# Side-chain substitutions at the interface between a nanobody and a DUF86 protein

The target was a DUF86 domain-containing protein from Methanoregulaceae: MSEKRAYALFLYDMACAVDKILEYTKSLSRQNLLENELVKDAILRNIQVLGDAAKKVPPEFIASHQEIDWKGIAGLRDIITHQYFRVDWNILWTTIQEDLPPLSSTLHSLLERSLADDNGRSV

The starting binder was a nanobody (VHH) of 116 residues: QLQLVESGGGLVQAGGSMRLSCAASGSISSDIMGWHRQAPGKQRELVAAIVLRVVIYDDSVKGRFTISRDNTKNTVYLQMNSLKVEDTAVYYCARKEVGDEDWGYWGQGTQVTVSS

The predicted pose of the binder on its target:
């Protein structure tokens, strides 16, 4: 049983969650987001998916990939789960615009390398 | 072991401003950090929290208080503006462990007194 294939599934879940948040917000202004409860709920759900998947990534992968703030992402999920109605959406908007695009790029790069490694071993 | 030390409290007139600081003995850059307060005769309540860049506020302080963090100084701040007499309390800095329901690390607290 390959541990590398197990973590790839969690990387995929993380990448999908980030990409959904980015897709849901790409044509919105900050004010549009603040007025759209459906999109807000979708964002909060995908942050939960993101943080839950991050908690499942094996410790040795985390140790070798500190370019991702795994602990911070898991903490964000925890606070949103208990305090979602107190979230400052102005700050969360900034997080979406500034922090999620580079995270998406990093996750996709790691996922592609994980899949290439599996194909190379099969060959 | 992480230690948290609050400072900056004191006496201020209603409508005034005050900034609290919480110096940590180690890195807090990835932690859930928060400010709680306990007014006389009341239970301790969460005032504000920060994780990564994301912040939350209790409704009673939203728009008046700002939590921030300087990771190079391992310090969390609470900027308090438009202070009211009901903001009078001991203010505590705290760190929450990921996955725990409770805050596991607390400072000793700093008194804030708002006079009319």
């Amino acid at each position: 049983m390959s541990e590398k294939r197990a973590y790839a599934l969690f990387l995929y879940d993380m990448a999908c969650a980030v990409d959904k948040i980015l897709e849901y917000t790409k044509s919105l202004s900050r004010q549009n987001l603040l007025e759209n409860e459906l999109v807000k709920d979708a964002i909060l759900r995908n942050i939960q998916v993101l943080g839950d998947a991050a908690k499942k990534v094996p410790p040795e992968f985390i140790a070798s990939h500190q370019e991702i703030d795994w602990k911070g992402i898991a903490g964000l999920r925890d606070i949103i789960t208990h305090q979602y109605f107190r979230v400052d959406w102005n700050i969360l908007w900034t997080t979406i615009q500034e922090d999620l695009p580079p995270l998406s790029s990093t996750l996709h790069s790691l996922l592609e390398r994980s899949l290439a490694d599996d194909n190379g071993r099969s060959v | 072991q992480l230690q948290l030390v609050e400072s900056g409290g004191g006496l201020v007139q209603a409508g005034g401003s005050m900034r609290l600081s919480c110096a940590a003995s180690g890195s807090i850059s990835s932690d859930i950090m928060g400010w709680h307060r306990q007014a006389p005769g009341k239970q301790r309540e969460l005032v504000a929290a920060i994780v990564l860049r994301v912040v939350i506020y209790d409704d009673s302080v939203k728009g008046r208080f700002t939590i921030s963090r300087d990771n190079t100084k391992n310090t969390v701040y609470l900027q308090m503006n438009s202070l009211k007499v009901e903001d009078t309390a001991v203010y505590y800095c705290a760190r929450k462990e990921v996955g725990d329901e409770d805050w596991g690390y607390w400072g000793q607290g700093t008194q804030v007194t708002v006079s009319s």

The site was largely helical. Target Gly72, Ala74, Gly75, Leu76 and Ile79 formed a nonpolar surface, bordered by the charges of Asp69, Lys71 and Asp78 and by a loop running through Arg86 and Asp88. The binder's CDR2 covered much of this surface and the loop, while CDR1 lay near target Lys71 and CDR3 reached target Ala74 and Asp78. Numbering is sequential along each chain and follows no antibody scheme.

All structures and outcomes described here were computed, and none was tested by experiment. Each trial was made on the best design so far, the incumbent, and compared with it.

## CDR3 and CDR1 along the target helix

In trial 1, following V98T, the binder was predicted to hold the target about as tightly as the starting design did. Binder Val98, in CDR3, had rested against target Ala74. Threonine, which is similar in shape, kept that contact and added a hydrogen bond to the backbone of target Lys71. The bond may only have repaid the cost of removing water from the hydroxyl, and the substitution was not kept.

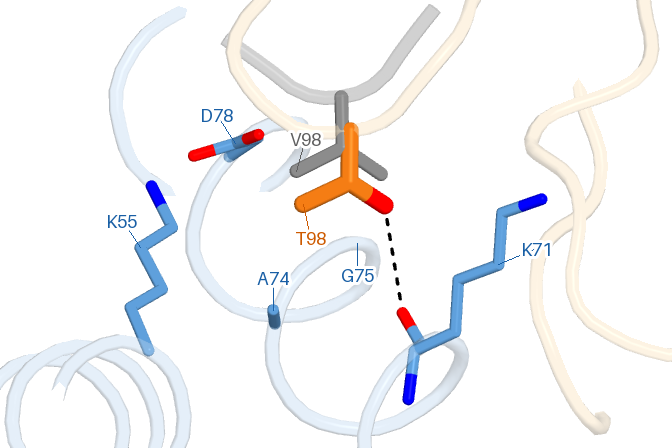
Binder substitution V98T is shown with the old side chain in gray, the new one in orange, and target Lys55, Lys71, Ala74, Gly75 and Asp78 in blue. Dashes in these pictures mark polar contacts in a single prediction; the text follows the consensus of the predictions, so the two can differ.

In trial 2, the D31E variant was modelled as a better binder and became the incumbent. Both aspartate and glutamate at this CDR1 position formed a salt bridge with target Lys71. Elsewhere, binder Val51 gained contact with target Gly72 and binder Leu52 with target Ile73, while binder Arg95 no longer lay close to the like charge of target Lys71. The extra methylene may have let the salt bridge persist in a geometry that eased repulsion and seated CDR2 more closely.

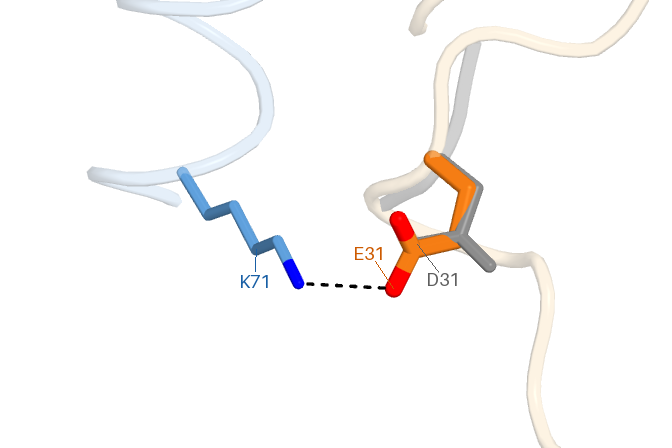
Binder substitution D31E is shown beside target Lys71.

For binding, I32P in trial 3 was predicted to be strongly detrimental. Binder Ile32 of CDR1 had lain against target Gly75 and Ile79, and the variant could not be placed reliably on the target. Proline has less reach, lacks an amide hydrogen and restricts the backbone, so it may have both removed packing and distorted the loop.

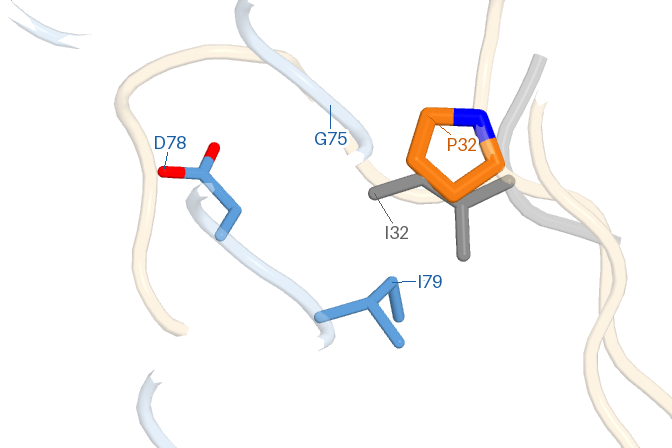
Binder substitution I32P is shown with target Gly75, Asp78 and Ile79.

## The target loop and the edges of the site

The model suggested that V55W, in trial 4, left affinity far lower than before. Binder Val55 of CDR2 had shared a main-chain hydrogen bond with target Asp88 while fitting against that residue and Ile91. With tryptophan, no dependable complex emerged. The indole was probably too large to fit while the two backbones stayed paired.

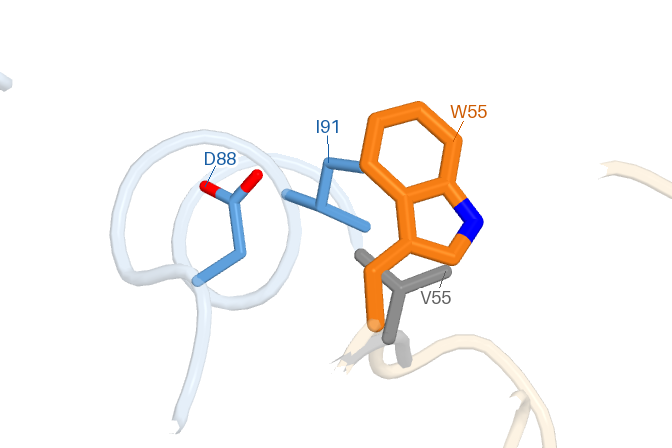
The V55W variant is laid onto the earlier design's pose, beside target Asp88 and Ile91.

In trial 5, Y57F and G99L together rendered the binder much less adherent in the prediction. Binder Tyr57 of CDR2 had been paired with the backbone of target Arg86, and the backbone of binder Gly99, in CDR3, had hydrogen-bonded to target Asp78. The variant had no well-defined binding mode, so this trial alone could not separate the loss of the tyrosine hydroxyl from the arrival of a nonpolar side chain beside a carboxylate. Neither substitution was kept.

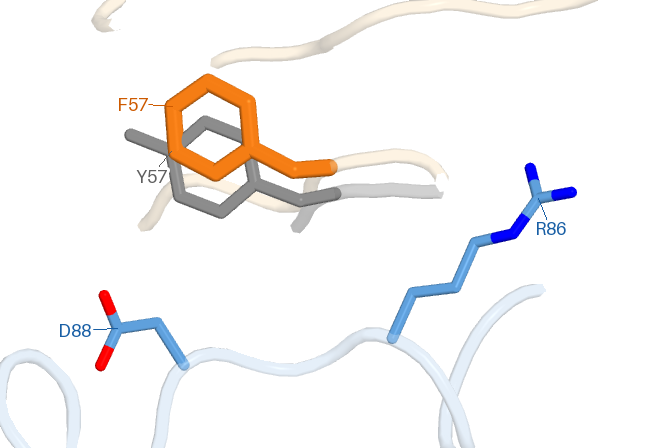
Binder substitution Y57F is shown with target Arg86 and Asp88.

Following G99D in trial 6, the binder was expected to bind more tightly, and it became the incumbent. The new binder Asp99 preserved glycine's backbone hydrogen bond to target Asp78 and reached target Lys55, forming a salt bridge. Binder Lys96 also gained a salt bridge with target Asp78. These ion pairs apparently outweighed the repulsion between the new carboxylate and target Asp78, and the position evidently did not require glycine.

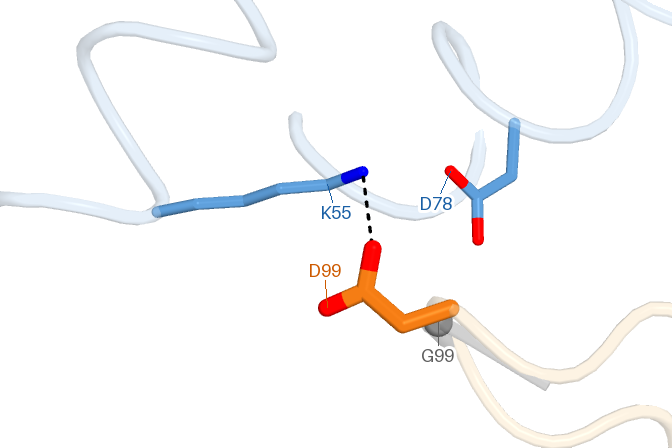
Binder substitution G99D is shown with target Lys55 and Asp78.

The S29L variant of trial 7 was computed to be a worse binder than the incumbent. Binder Ser29, in CDR1, had only grazed target Asp69, and leucine made no lasting contact with the target. So small a change in contacts did not explain the loss, although a nonpolar side chain with nothing to bury against may suit this loop poorly.

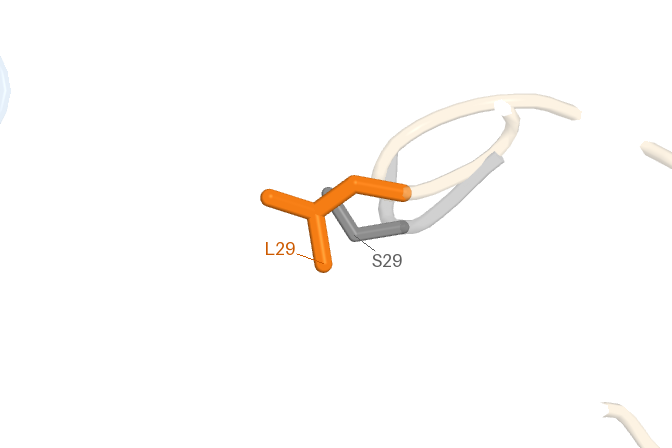
Binder substitution S29L is shown with no target residue near enough to be drawn.

Trial 8 repeated V98T on the current incumbent, where it was predicted to be detrimental to binding. Binder Val98 had by then been in contact with both Ala74 and Asp78 of the target, whereas threonine merely brushed target Lys71 and Asp78. Binder Glu31 gained packing against target Lys71, but the salt bridge from binder Lys96 to target Asp78 disappeared. That bridge had been absent from the starting design, which may be why the same substitution had cost little there.

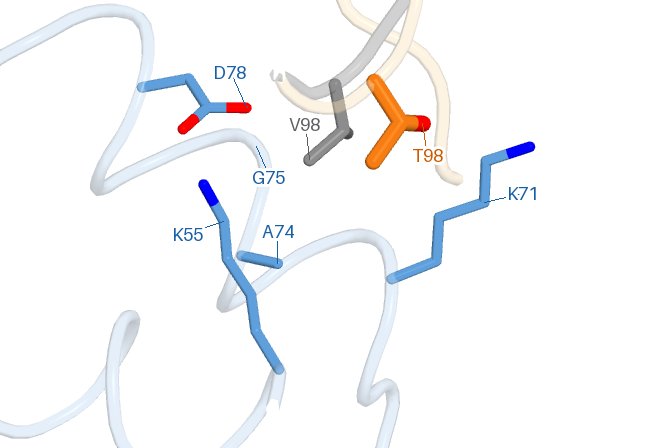
Binder substitution V98T is shown among target Lys55, Lys71, Ala74, Gly75 and Asp78.

## CDR2 around target Ile91

In trial 9, the model suggested that A49G with R53K raised affinity, and both CDR2 substitutions passed into the incumbent. Binder Ala49 had made marginal contact with target Ile79, which glycine did not maintain. Binder Arg53 had lain along target Ile91 and Thr94 and formed salt bridges with target Glu98 and Asp99; lysine packed and paired only with target Asp99. Binder Ile32 meanwhile gained contact with target Asp78. The mostly reduced contacts did not account for the improvement, and neither substitution could be credited alone.

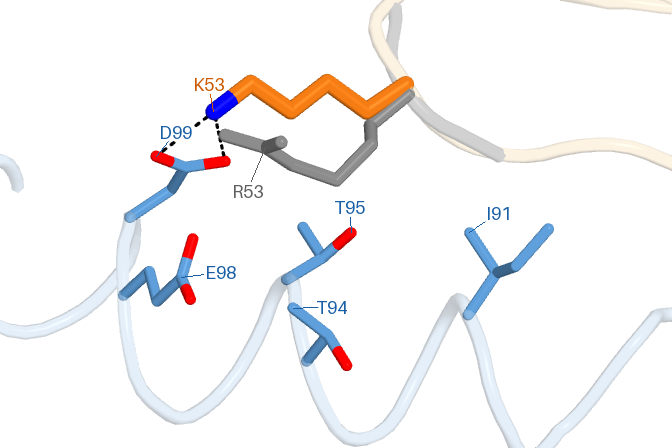
Binder substitution R53K is shown with target Ile91, Thr94, Thr95, Glu98 and Asp99.

After V55T in trial 10, the binder was predicted to bind about as tightly as the incumbent, which was retained. Threonine kept the main-chain bond to target Asp88 and added another hydrogen bond to it, but lost valine's packing against target Asp88 and Ile91. The exchange appeared roughly even. Taken with the tryptophan result, it suggested that compact size mattered more here than strict hydrophobicity.

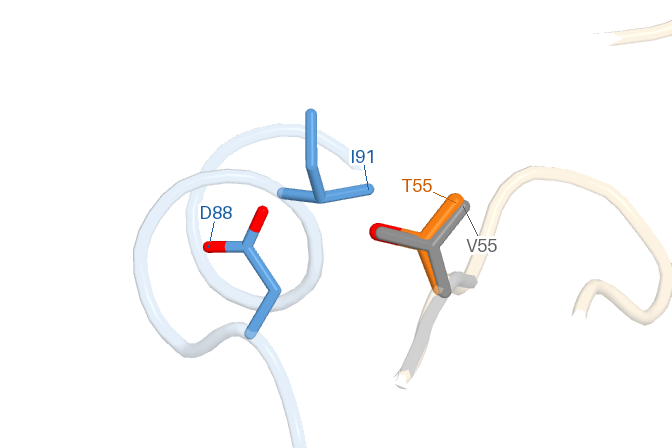
Binder substitution V55T is shown beside target Asp88 and Ile91.

## The helix face and the adjoining backbone pairing

In trial 11, I32H made the modelled binder adhere far more weakly. Binder Ile32 had been resting on target Gly75 and Asp78, and the histidine variant found no convincing position on the target. A glycine leaves the helix backbone exposed to close packing, which an aliphatic side chain probably supplied better than either a polar imidazole or the proline tried earlier.

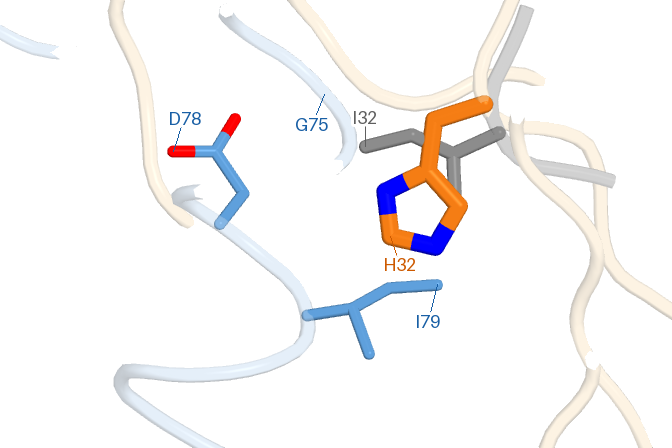
Binder substitution I32H is shown with target Gly75, Asp78 and Ile79.

The Y57F variant of trial 12 was, by prediction, about as good a binder as the incumbent and was not adopted. The bond from binder residue 57 to target Arg86 survived, as it involved only main-chain atoms, although binder Asp99 lost its backbone hydrogen bond to target Asp78. The hydroxyl thus seemed dispensable. This pointed to G99L as the likelier cause of the loss in trial 5, with the caveat that the incumbent had since changed.

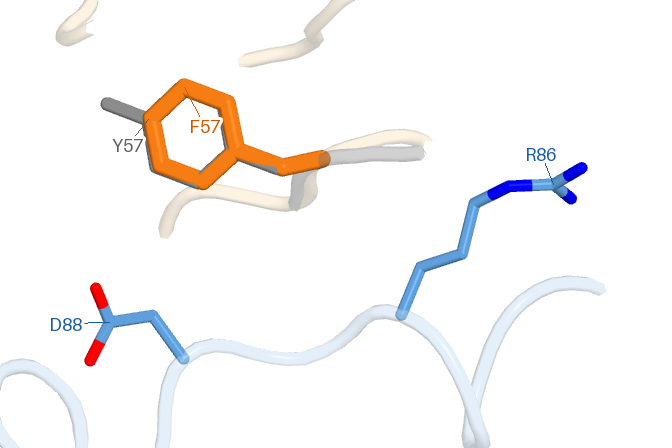
Binder substitution Y57F is shown next to target Arg86 and Asp88.

As far as binding went, L52F in trial 13 was computed to be severely detrimental. Binder Leu52 of CDR2 had nestled among target Asp69, Gly72, Ile73 and Leu76, and no trustworthy complex was obtained with phenylalanine. Since both residues are hydrophobic, the likely difficulty was shape, with a broad, rigid ring unable to occupy the space that leucine filled.

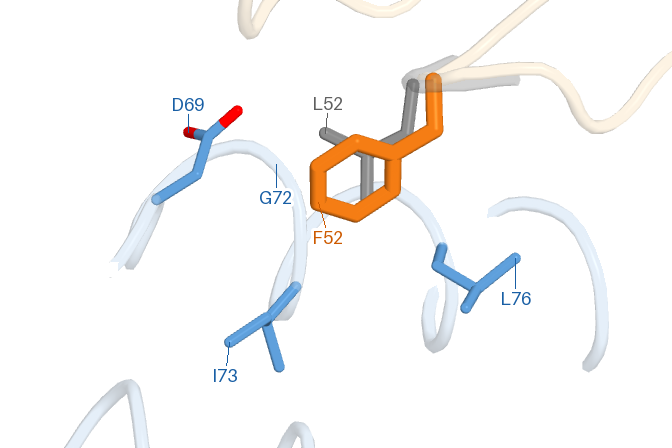
Binder substitution L52F is shown among target Asp69, Gly72, Ile73 and Leu76.

For trial 14, the model indicated that L52E with V55E left affinity far below that of the incumbent. Binder Leu52 had occupied the patch just described and binder Val55 had met target Asp88 and Ile91, but the variant's placement was too uncertain to assign contacts. Each glutamate would have brought a negative charge into a packed position near a target aspartate, Asp69 or Asp88. Either or both could have been responsible.

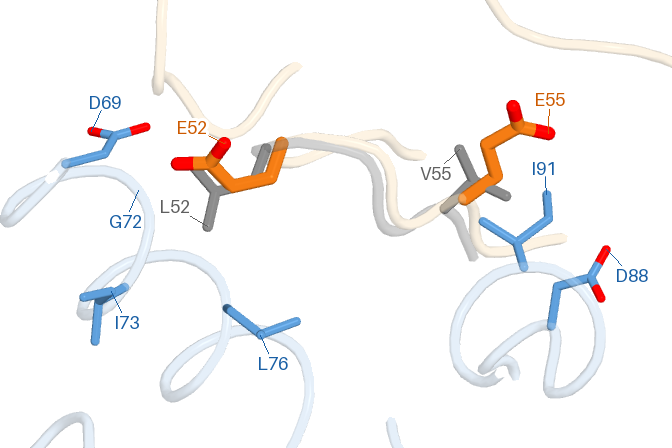
Binder substitutions L52E and V55E are shown with target Asp69, Gly72, Ile73, Leu76, Asp88 and Ile91.

In trial 15, V98H weakened the binder's predicted hold on the target. Histidine retained valine's contact with target Ala74 and also reached target Lys71. However, binder Ile32 parted from target Asp78, binder Leu52 parted from target Leu76, and binder Lys96 lost its salt bridge to target Asp78. As in trial 8, replacing this valine seemed to unsettle interactions made by other residues.

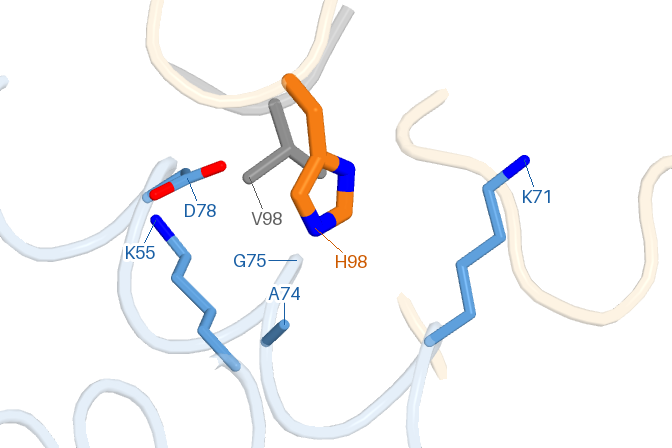
Binder substitution V98H is shown with target Lys55, Lys71, Ala74, Gly75 and Asp78.

Following I56V and Y57S in trial 16, binding was expected to remain about as tight, and the incumbent stood. Valine met the same target residues as binder Ile56, namely Ile79, Gln83, Arg86 and Val87, and serine preserved the main-chain bond to target Arg86. Binder Leu52 lost contact with target Leu76 without evident net cost. This stretch of CDR2 appeared to tolerate smaller side chains as long as the backbones remained paired.

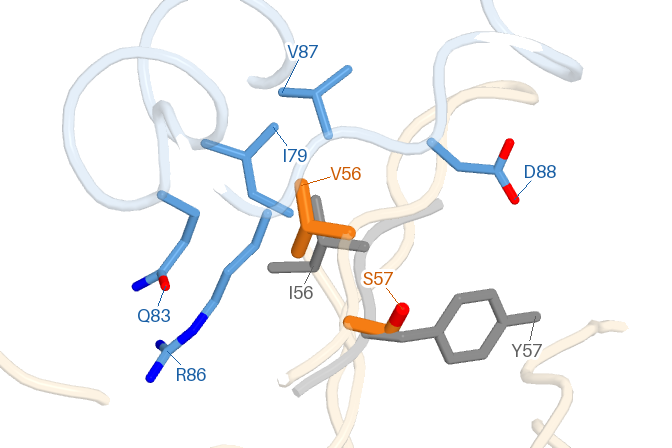
Binder substitutions I56V and Y57S are shown with target Ile79, Gln83, Arg86, Val87 and Asp88.

## The interface as a whole

The best design was the incumbent from trial 9, which carried D31E, A49G, R53K and G99D and was predicted, with a confidently modelled interface, to bind far better than the starting nanobody.

Its sequence was: QLQLVESGGGLVQAGGSMRLSCAASGSISSEIMGWHRQAPGKQRELVAGIVLKVVIYDDSVKGRFTISRDNTKNTVYLQMNSLKVEDTAVYYCARKEVDDEDWGYWGQGTQVTVSS

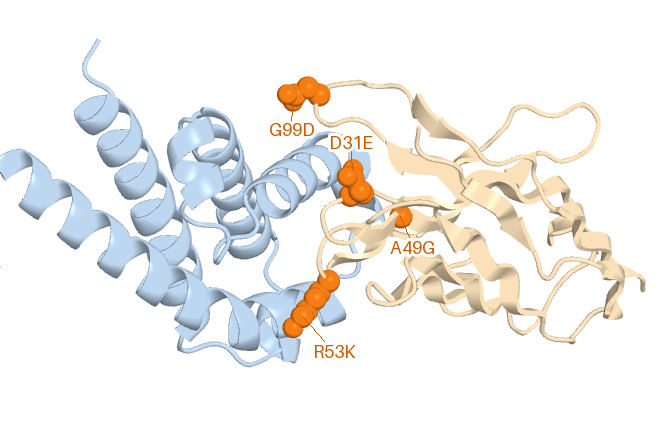
The whole final complex is shown with the target in pale blue, the binder in pale orange, and the side chains that differ from the start as orange spheres.

The predictions favored an aliphatic center on the binder, with Ile32, Val51, Leu52 and Val54 covering the target helix around Gly72, Gly75 and Leu76. Beside it, binder positions 55 and 57 paired with the backbone of the target loop. Position 55 suited a compact, branched residue such as valine or threonine, position 56 accepted isoleucine or valine, and the side chain at 57 mattered little.

Around this center, the predictions favored complementary charges: binder Glu31 with target Lys71, binder Asp99 with target Lys55, binder Lys96 with target Asp78, and binder Asp58 with target Arg86. Binder Lys53, facing target Asp99, was favored together with binder Gly49. Valine was preferred at binder position 98 once the Lys96 bridge had formed.

The predictions argued against proline or histidine at binder position 32, phenylalanine at 52, tryptophan at 55, glutamates at 52 and 55 together, and leucine at 29 and probably at 99. Overall, they favored keeping the closely fitted center free of added bulk or charge and matching the target's charges at the rim.